Mutating a minibinder against a Bosea STAS/SEC14 protein

The target is a STAS/SEC14 domain-containing protein from Bosea: MFEILAAPDHVAAYRLTGTLTEADLDGVVADLEDRLSRHEKLGILADLTGFEDMTFRAGLKDVRYGLSMVRRLKRFPREAVVTDKGWIESFAAIANPIIPHVEVKCFKPAEFDAALAWASEIEGGPEA

The starting binder is: SLDFLSELILARQFGEKNGGPAVQRRVAARMAALRRGFLENVYRDPAKSDRLIAEFLRFRDELDAAA

The two are predicted to dock like this:
């Protein structure tokens, strides 16, 4: 399941729970592309606290979409990941040094407000 | 964003149906190597990056066809 979280307009904040389907991914992509049409740079927040899995079709779609984004990495200076799962934290730590221009940071669920604030503090964003 | 998680999950799911942990590790290693390659080259050698992205898409299509 996917849910759009309350956030500043230049922050794309999502909660992903259970097993993500292709339709869930379509919803995320639609919102993300719409925000990109209004803002040169976006902060990203992904609340993965309840995330468990995704369907094979959703995984294939996400990989294709992610490959289409490789030339737009500068548009996402900060990505906050909210999780208490060690395997997600370990994955983010491995991925972050590889991704140019993007800072990825993990936050605990209790730190949600800090995660949102951090993702919002990017070039060109509105002041709080 | 979810790309690295999707790759791990795809590798696990494919391995579960097609030969277990050894297949999972090979699929994961292949996707990871290609991703590292195109990210390392996206600015320094964009043509090489594009070729590696195309190779990744072909591999994705092979997984889809074999699933």
């Amino acid at each position: 399941m996917f849910e759009i979280l309350a956030a500043p307009d230049h922050v794309a904040a999502y909660r992903l729970t259970g097993t993500l389907t292709e339709a869930d991914l379509d919803g995320v992509v639609a919102d993300l592309e719409d925000r990109l049409s209004r803002h040169e740079k976006l902060g990203i927040l992904a609340d993965l606290t309840g995330f468990e899995d995704m369907t094979f079709r959703a995984g294939l779609k996400d990989v294709r979409y992610g490959l289409s984004m490789v030339r737009r990495l500068k548009r996402f200076p900060r990505e906050a990941v909210v999780t208490d799962k060690g395997w997600i934290e370990s994955f983010a730590a491995i991925a972050n040094p590889i991704i140019p221009h993007v800072e990825v940071k993990c936050f605990k669920p209790a730190e949600f407000d800090a995660a949102l604030a951090w993702a919002s503090e990017i070039e060109g964003g509105p002041e709080a | 964003s979810l790309d690295f998680l999707s790759e791990l999950i795809l590798a696990r799911q494919f391995g579960e149906k097609n030969g277990g942990p050894a297949v999972q590790r090979r699929v994961a290693a292949r996707m990871a190597a290609l991703r590292r390659g195109f990210l390392e080259n996206v600015y320094r050698d964009p043509a090489k990056s594009d070729r590696l992205i195309a190779e990744f898409l072909r591999f994705r299509d092979e997984l889809d066809a074999a699933a």

Every structure and effect described here comes from computational prediction, not measurement.

Is the effect of the binder mutations Phe4Val and Asp64Leu on affinity positive, negative, or null? Negative, by prediction. In the starting design, Phe4 rests on target Ala95 and Ile99, and Asp64 forms a salt bridge with target Arg57. Leucine cannot pair with that charge, which may contribute, but the variant has no reliable modelled position. The start remains the incumbent, the best design so far and the basis of the next variant.

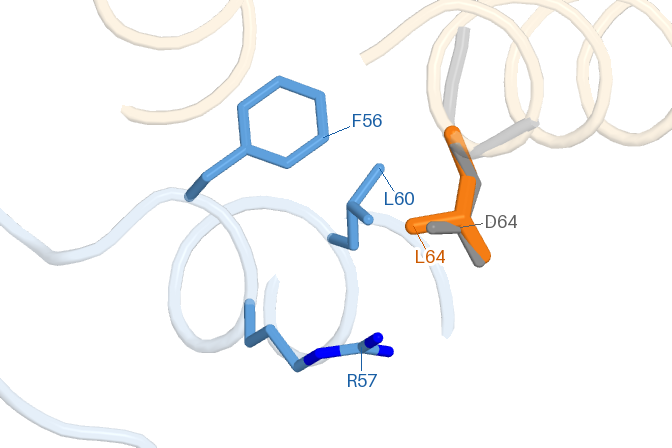
Asp64Leu near target Phe56, Arg57 and Leu60, with the old side chain gray, the new one orange and target residues blue. Each close-up shows one of several predicted models, with close polar atoms joined by dashes; the description keeps to bonds found in a majority of the models.

How do Ser6Asn, Val42Tyr and Leu63Ser affect recognition of the target? Predicted recognition suffers greatly. The incumbent's Ser6 hydrogen-bonds to target Asp62, Val42 meets target Val70, and Leu63 only grazes target Phe56. Larger side chains at 6 and 42 may crowd the interface, though the new arrangement is too uncertain to tell.

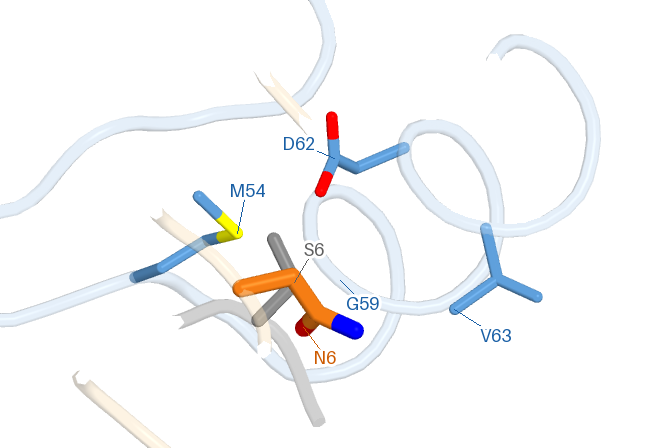
Ser6Asn beside target Met54 and Asp62.

If built, would a variant with Leu10Tyr, Phe38Ala and Leu39Ile beat the incumbent? Probably not; it is predicted to fall short. All three original residues make nonpolar contacts: Leu10 with target Phe56, Gly59 and Leu60, Phe38 with target Leu67 and Val70, and Leu39 with target Ile98 through Pro100. With three patches altered and no dependable placement, the cause stays open.

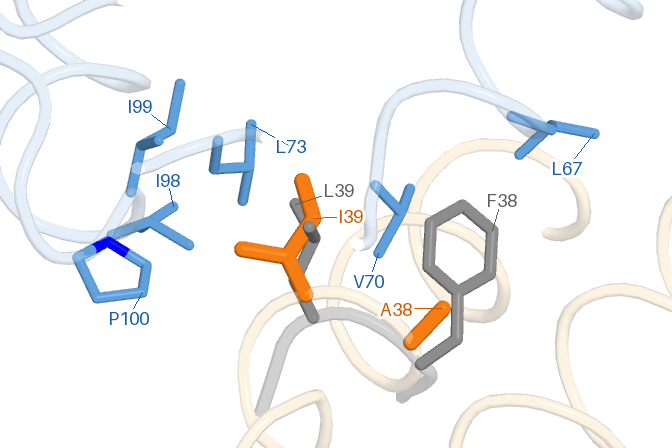
Leu39Ile and Phe38Ala near target Leu67, Val70 and Ile99.

Does binding survive Leu2Arg and Arg60Leu intact? Yes, and predicted binding improves greatly, making this the incumbent. Binder Arg60 hydrogen-bonds to the backbone of target Leu60 but lies close to the positive target Arg64. Leucine gives up that bond and nestles against target Leu60, Val63 and Arg64, plausibly trading repulsion for packing. Arg2 only brushes the target, so position 60 is the likelier source, though it is not tested alone.

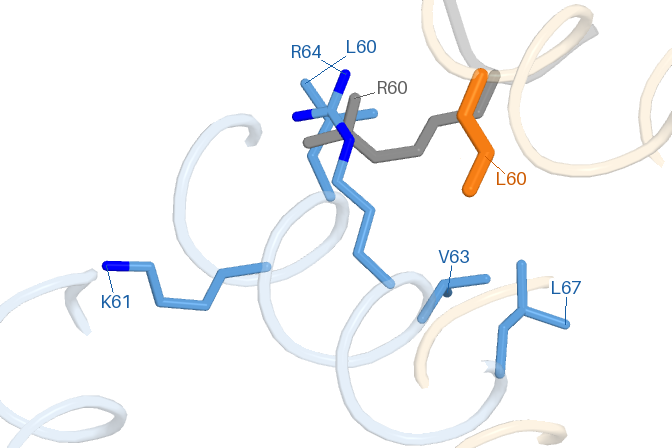
Arg60Leu among target Leu60, Val63 and Arg64.

Are Leu5Tyr, Ser6Asn and Phe56Ile together positive, negative, or null for affinity? Strongly negative, as computed. Tyr5 keeps target Trp87 but exchanges target Phe91 for Ile88, while Ile56 keeps target Leu67 and loses Val63. Asn6 preserves the hydrogen bond to target Asp62, so poorer packing seems a better explanation than loss of that bond.

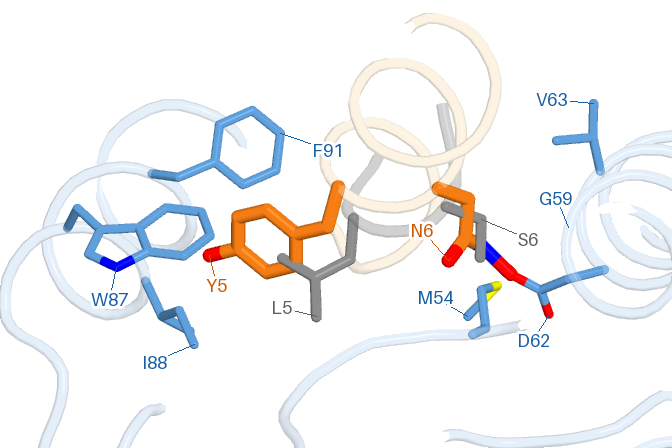
Leu5Tyr and Ser6Asn near target Asp62, Trp87 and Phe91.

What happens to recognition with Ser1Met and Ser6Phe? It suffers badly in the prediction. Met1 reaches target Val81, Phe91 and Ala92, among others, and Phe6 adds target Leu20 and Phe51. However, the hydrogen bond to target Asp62 disappears. Extra nonpolar contact apparently cannot make up for losing a small, polar fit.

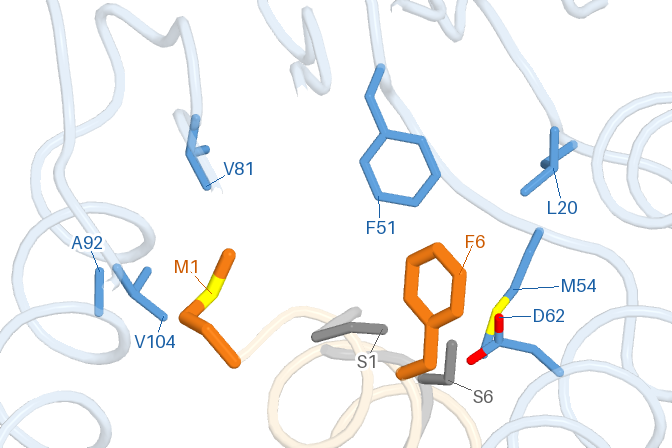
Ser6Phe and Ser1Met near target Phe51, Asp62 and Val81.

Would a binder carrying Ile9Leu and Gln13Val outdo the incumbent? Probably not; it is expected to fall far short. Ile9 lies against target Phe51, Asp53 and Met54, while Gln13 hydrogen-bonds to the backbone of target Met54 and Phe56. Valine's side chain cannot make those bonds, a plausible cost, although no trustworthy complex emerges to confirm it.

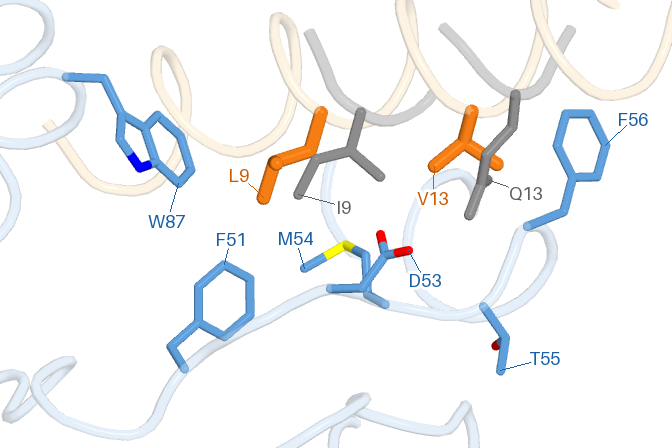
Gln13Val and Ile9Leu, laid onto the earlier design's pose, near target Phe51, Met54 and Phe56.

Does binding hold up under Pro46Ala and Leu60Tyr? No, predicted binding weakens sharply. Pro46 scarcely meets target Arg71, whereas binder Leu60 sits among target Leu60, Val63 and Arg64. Tyrosine may be too bulky there, or losing proline may alter the start of the third helix. The variant's placement is too doubtful to decide.

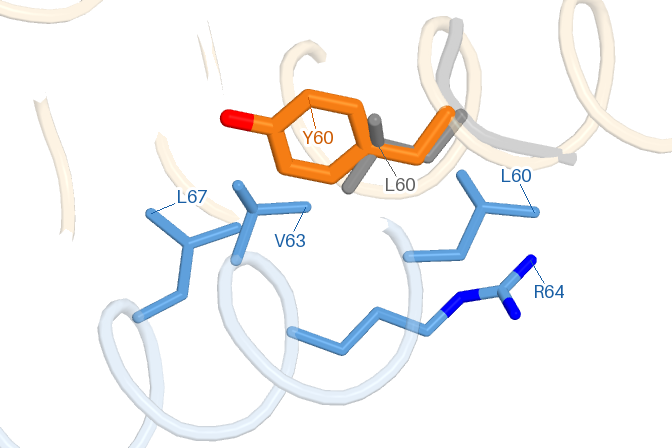
Leu60Tyr among target Leu60, Val63 and Arg64.

Do Gln13Leu, Ile53Leu and Asp61Ala raise affinity, lower it, or leave it alone? They lower predicted affinity greatly. The new side chains can supply neither Gln13's hydrogen bonds to the target backbone nor Asp61's salt bridge to target Arg64, and Ile53 is reshaped beside target Val70. The polar losses are reasonable suspects, but the new contacts are unresolved.

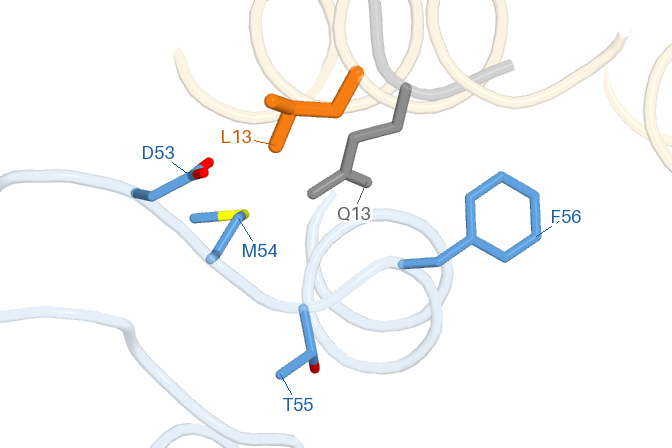
Gln13Leu, laid onto the earlier design's pose, beside target Met54 and Phe56.

How well is the target recognised after Leu10Trp, Gln13Asp and Ile53Val? Less well, by prediction. Trp10 gains a hydrogen bond to the backbone of target Phe56, and Val53 still meets target Val70. Asp13, however, loses glutamine's backbone bonds and brings a negative charge near target Asp53, which may outweigh the gain.

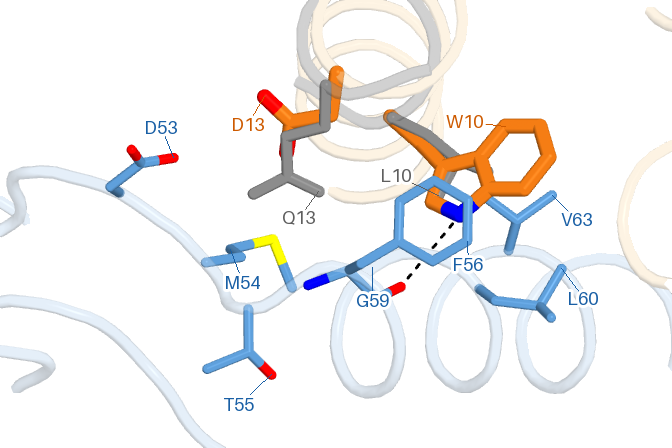
Leu10Trp and Gln13Asp near target Asp53, Met54 and Phe56.

Assuming Phe4Pro and Asp64Glu were built in, would the variant beat the incumbent? Most likely, yes; predicted binding improves, and both are carried forward. Glu64 keeps the salt bridges to target Arg57 and Arg64, perhaps at a more comfortable reach. Pro4 retains target Phe91 but drops Ala95 and Ile99; proline is often tolerated in a helix's first turn. The contacts alone do not explain the gain.

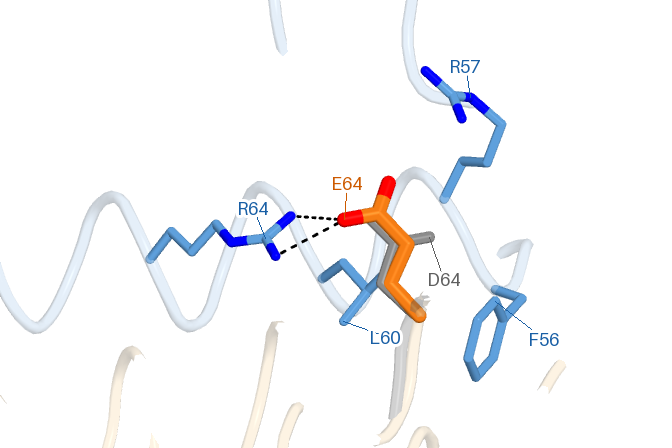
Asp64Glu near target Arg57 and Arg64.

Does binding come through Leu8His, Leu10Ile and Ala67Gln intact? Yes, and it is predicted to improve, giving a new incumbent. Ile10 keeps leucine's partners and adds target Val63, while His8 stays on target Phe91 and Gln67 on target Phe56. Binder Gln13 also gains a hydrogen bond to target Asp53. These adjustments may help, but no single mutation can take the credit.

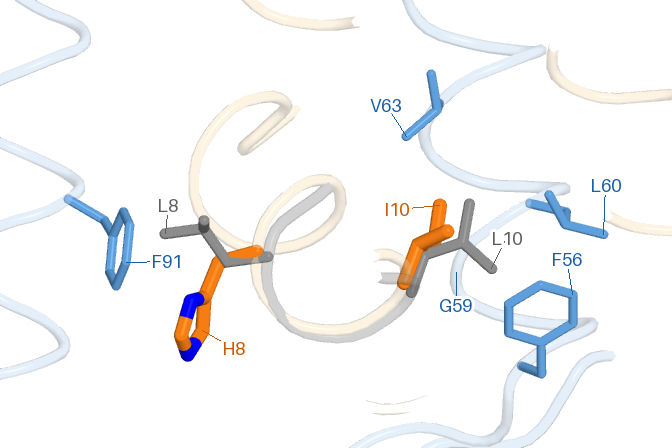
Leu10Ile and Leu8His near target Phe56, Val63 and Phe91.

Is the effect of Ile9Tyr and Ile53Phe positive, negative, or null? Strongly negative for predicted affinity. Tyr9 adds contact with target Trp87 and a hydrogen bond to the backbone of target Glu52. Position 53 shifts from target Val70 to Arg64, and binder Phe38 also loses target Val70. The two larger rings may be disturbing the surrounding fit.

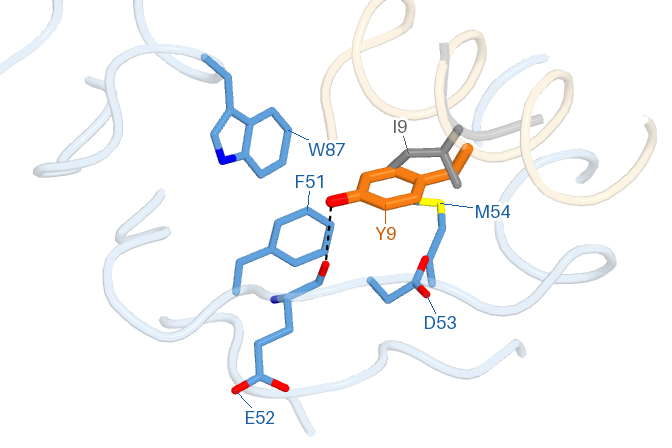
Ile9Tyr near target Phe51, Glu52 and Trp87.

Could you explain what Arg2Leu, Asp3Ile and Phe38Val do to recognition? Predicted recognition improves, and this variant becomes the incumbent. Position 2 trades a salt bridge with target Glu79 for packing against target Val81 and Ala92. Ile3 removes a negative charge beside target Asp62 and lies against that residue and target Val63 and Gly66. Val38 keeps target Val70 but loses Leu67. Less repulsion and more nonpolar contact near the binder's amino terminus plausibly account for the gain.

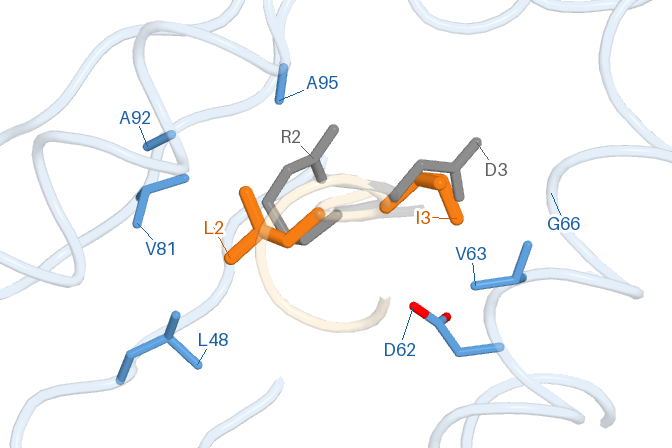
Arg2Leu and Asp3Ile near target Asp62, Val81 and Ala92.

Would Val42Leu with Leu60Met bind better than the incumbent? Probably not; they are predicted to be about even, so the incumbent stays. Met60 touches the same target Leu60, Val63 and Arg64. Leu42 keeps target Val70 and Arg71, adding a hydrogen bond from its backbone to the latter. Both sites seem to accept these similar nonpolar side chains.

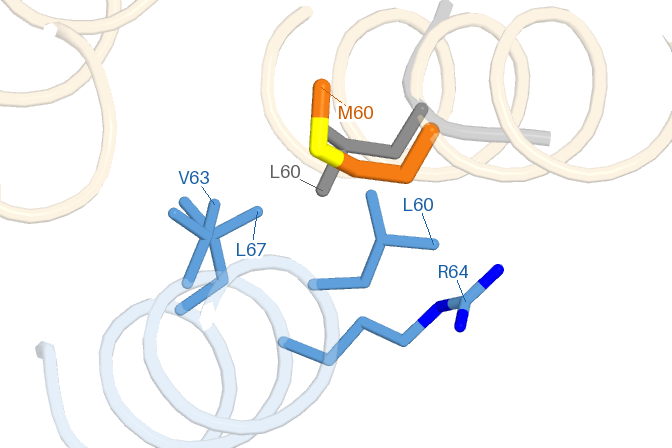
Leu60Met among target Leu60, Val63 and Arg64.

Does binding survive Ser6Glu and Phe56Gln intact? No, it is predicted to weaken. Glu6 replaces the hydrogen bond to target Asp62 with a nearby like charge. Gln56 keeps target Leu67 but loses Val63, and binder Ile3 loses target Asp62 and Val63. Repulsion and thinner packing could both contribute.

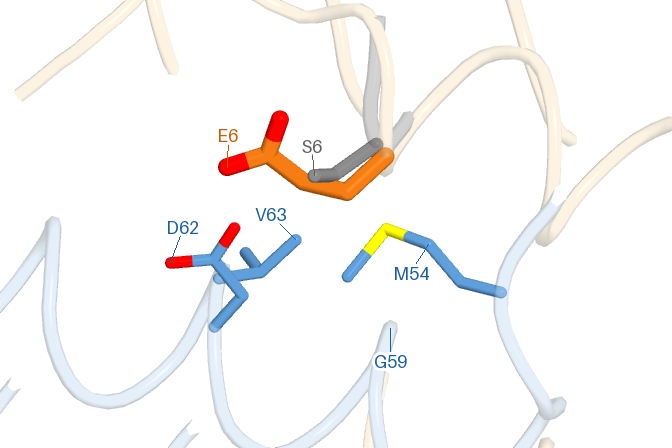
Ser6Glu beside target Met54, Asp62 and Val63.

Which design is best overall? It is the one carrying Asp3Ile, Phe4Pro, Leu8His, Leu10Ile, Phe38Val, Arg60Leu, Asp64Glu and Ala67Gln, with position 2 back at leucine. It is predicted to bind far better than the start.

Its sequence is: SLIPLSEHIIARQFGEKNGGPAVQRRVAARMAALRRGVLENVYRDPAKSDRLIAEFLRFLDELEAAQ

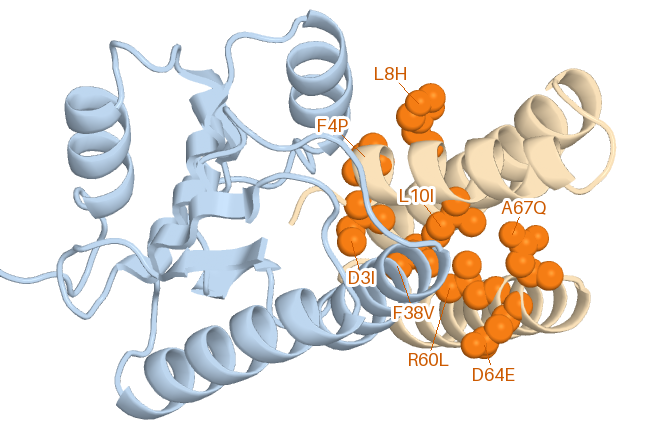
The whole final complex, with the target pale blue, the binder pale orange and side chains that differ from the start as orange spheres.

What does this target want from a binder? Along the first helix, the predictions favor aliphatic side chains at 3, 5, 9 and 10, covering target Phe51, Met54, Phe56, Val63, Trp87 and Phe91. Among them belong two polar residues: a small Ser6 bonding to target Asp62, and Gln13 bonding to the target backbone. Every variant altering either fares worse, though always alongside other mutations.

On the other helices, the predictions favor nonpolar residues at 38, 42, 53 and 57, phenylalanine at 56, and leucine or methionine at 60, facing target Leu60, Val63, Leu67 and Val70. Acidic residues at binder positions 50, 61 and 64 pair with target Arg71, Arg64 and Arg57. The predictions argue against negative charge beside target Asp53 or Asp62, positive charge beside target Arg64, and aromatic rings at binder positions 6, 9, 10 and 60, even where those rings add contacts.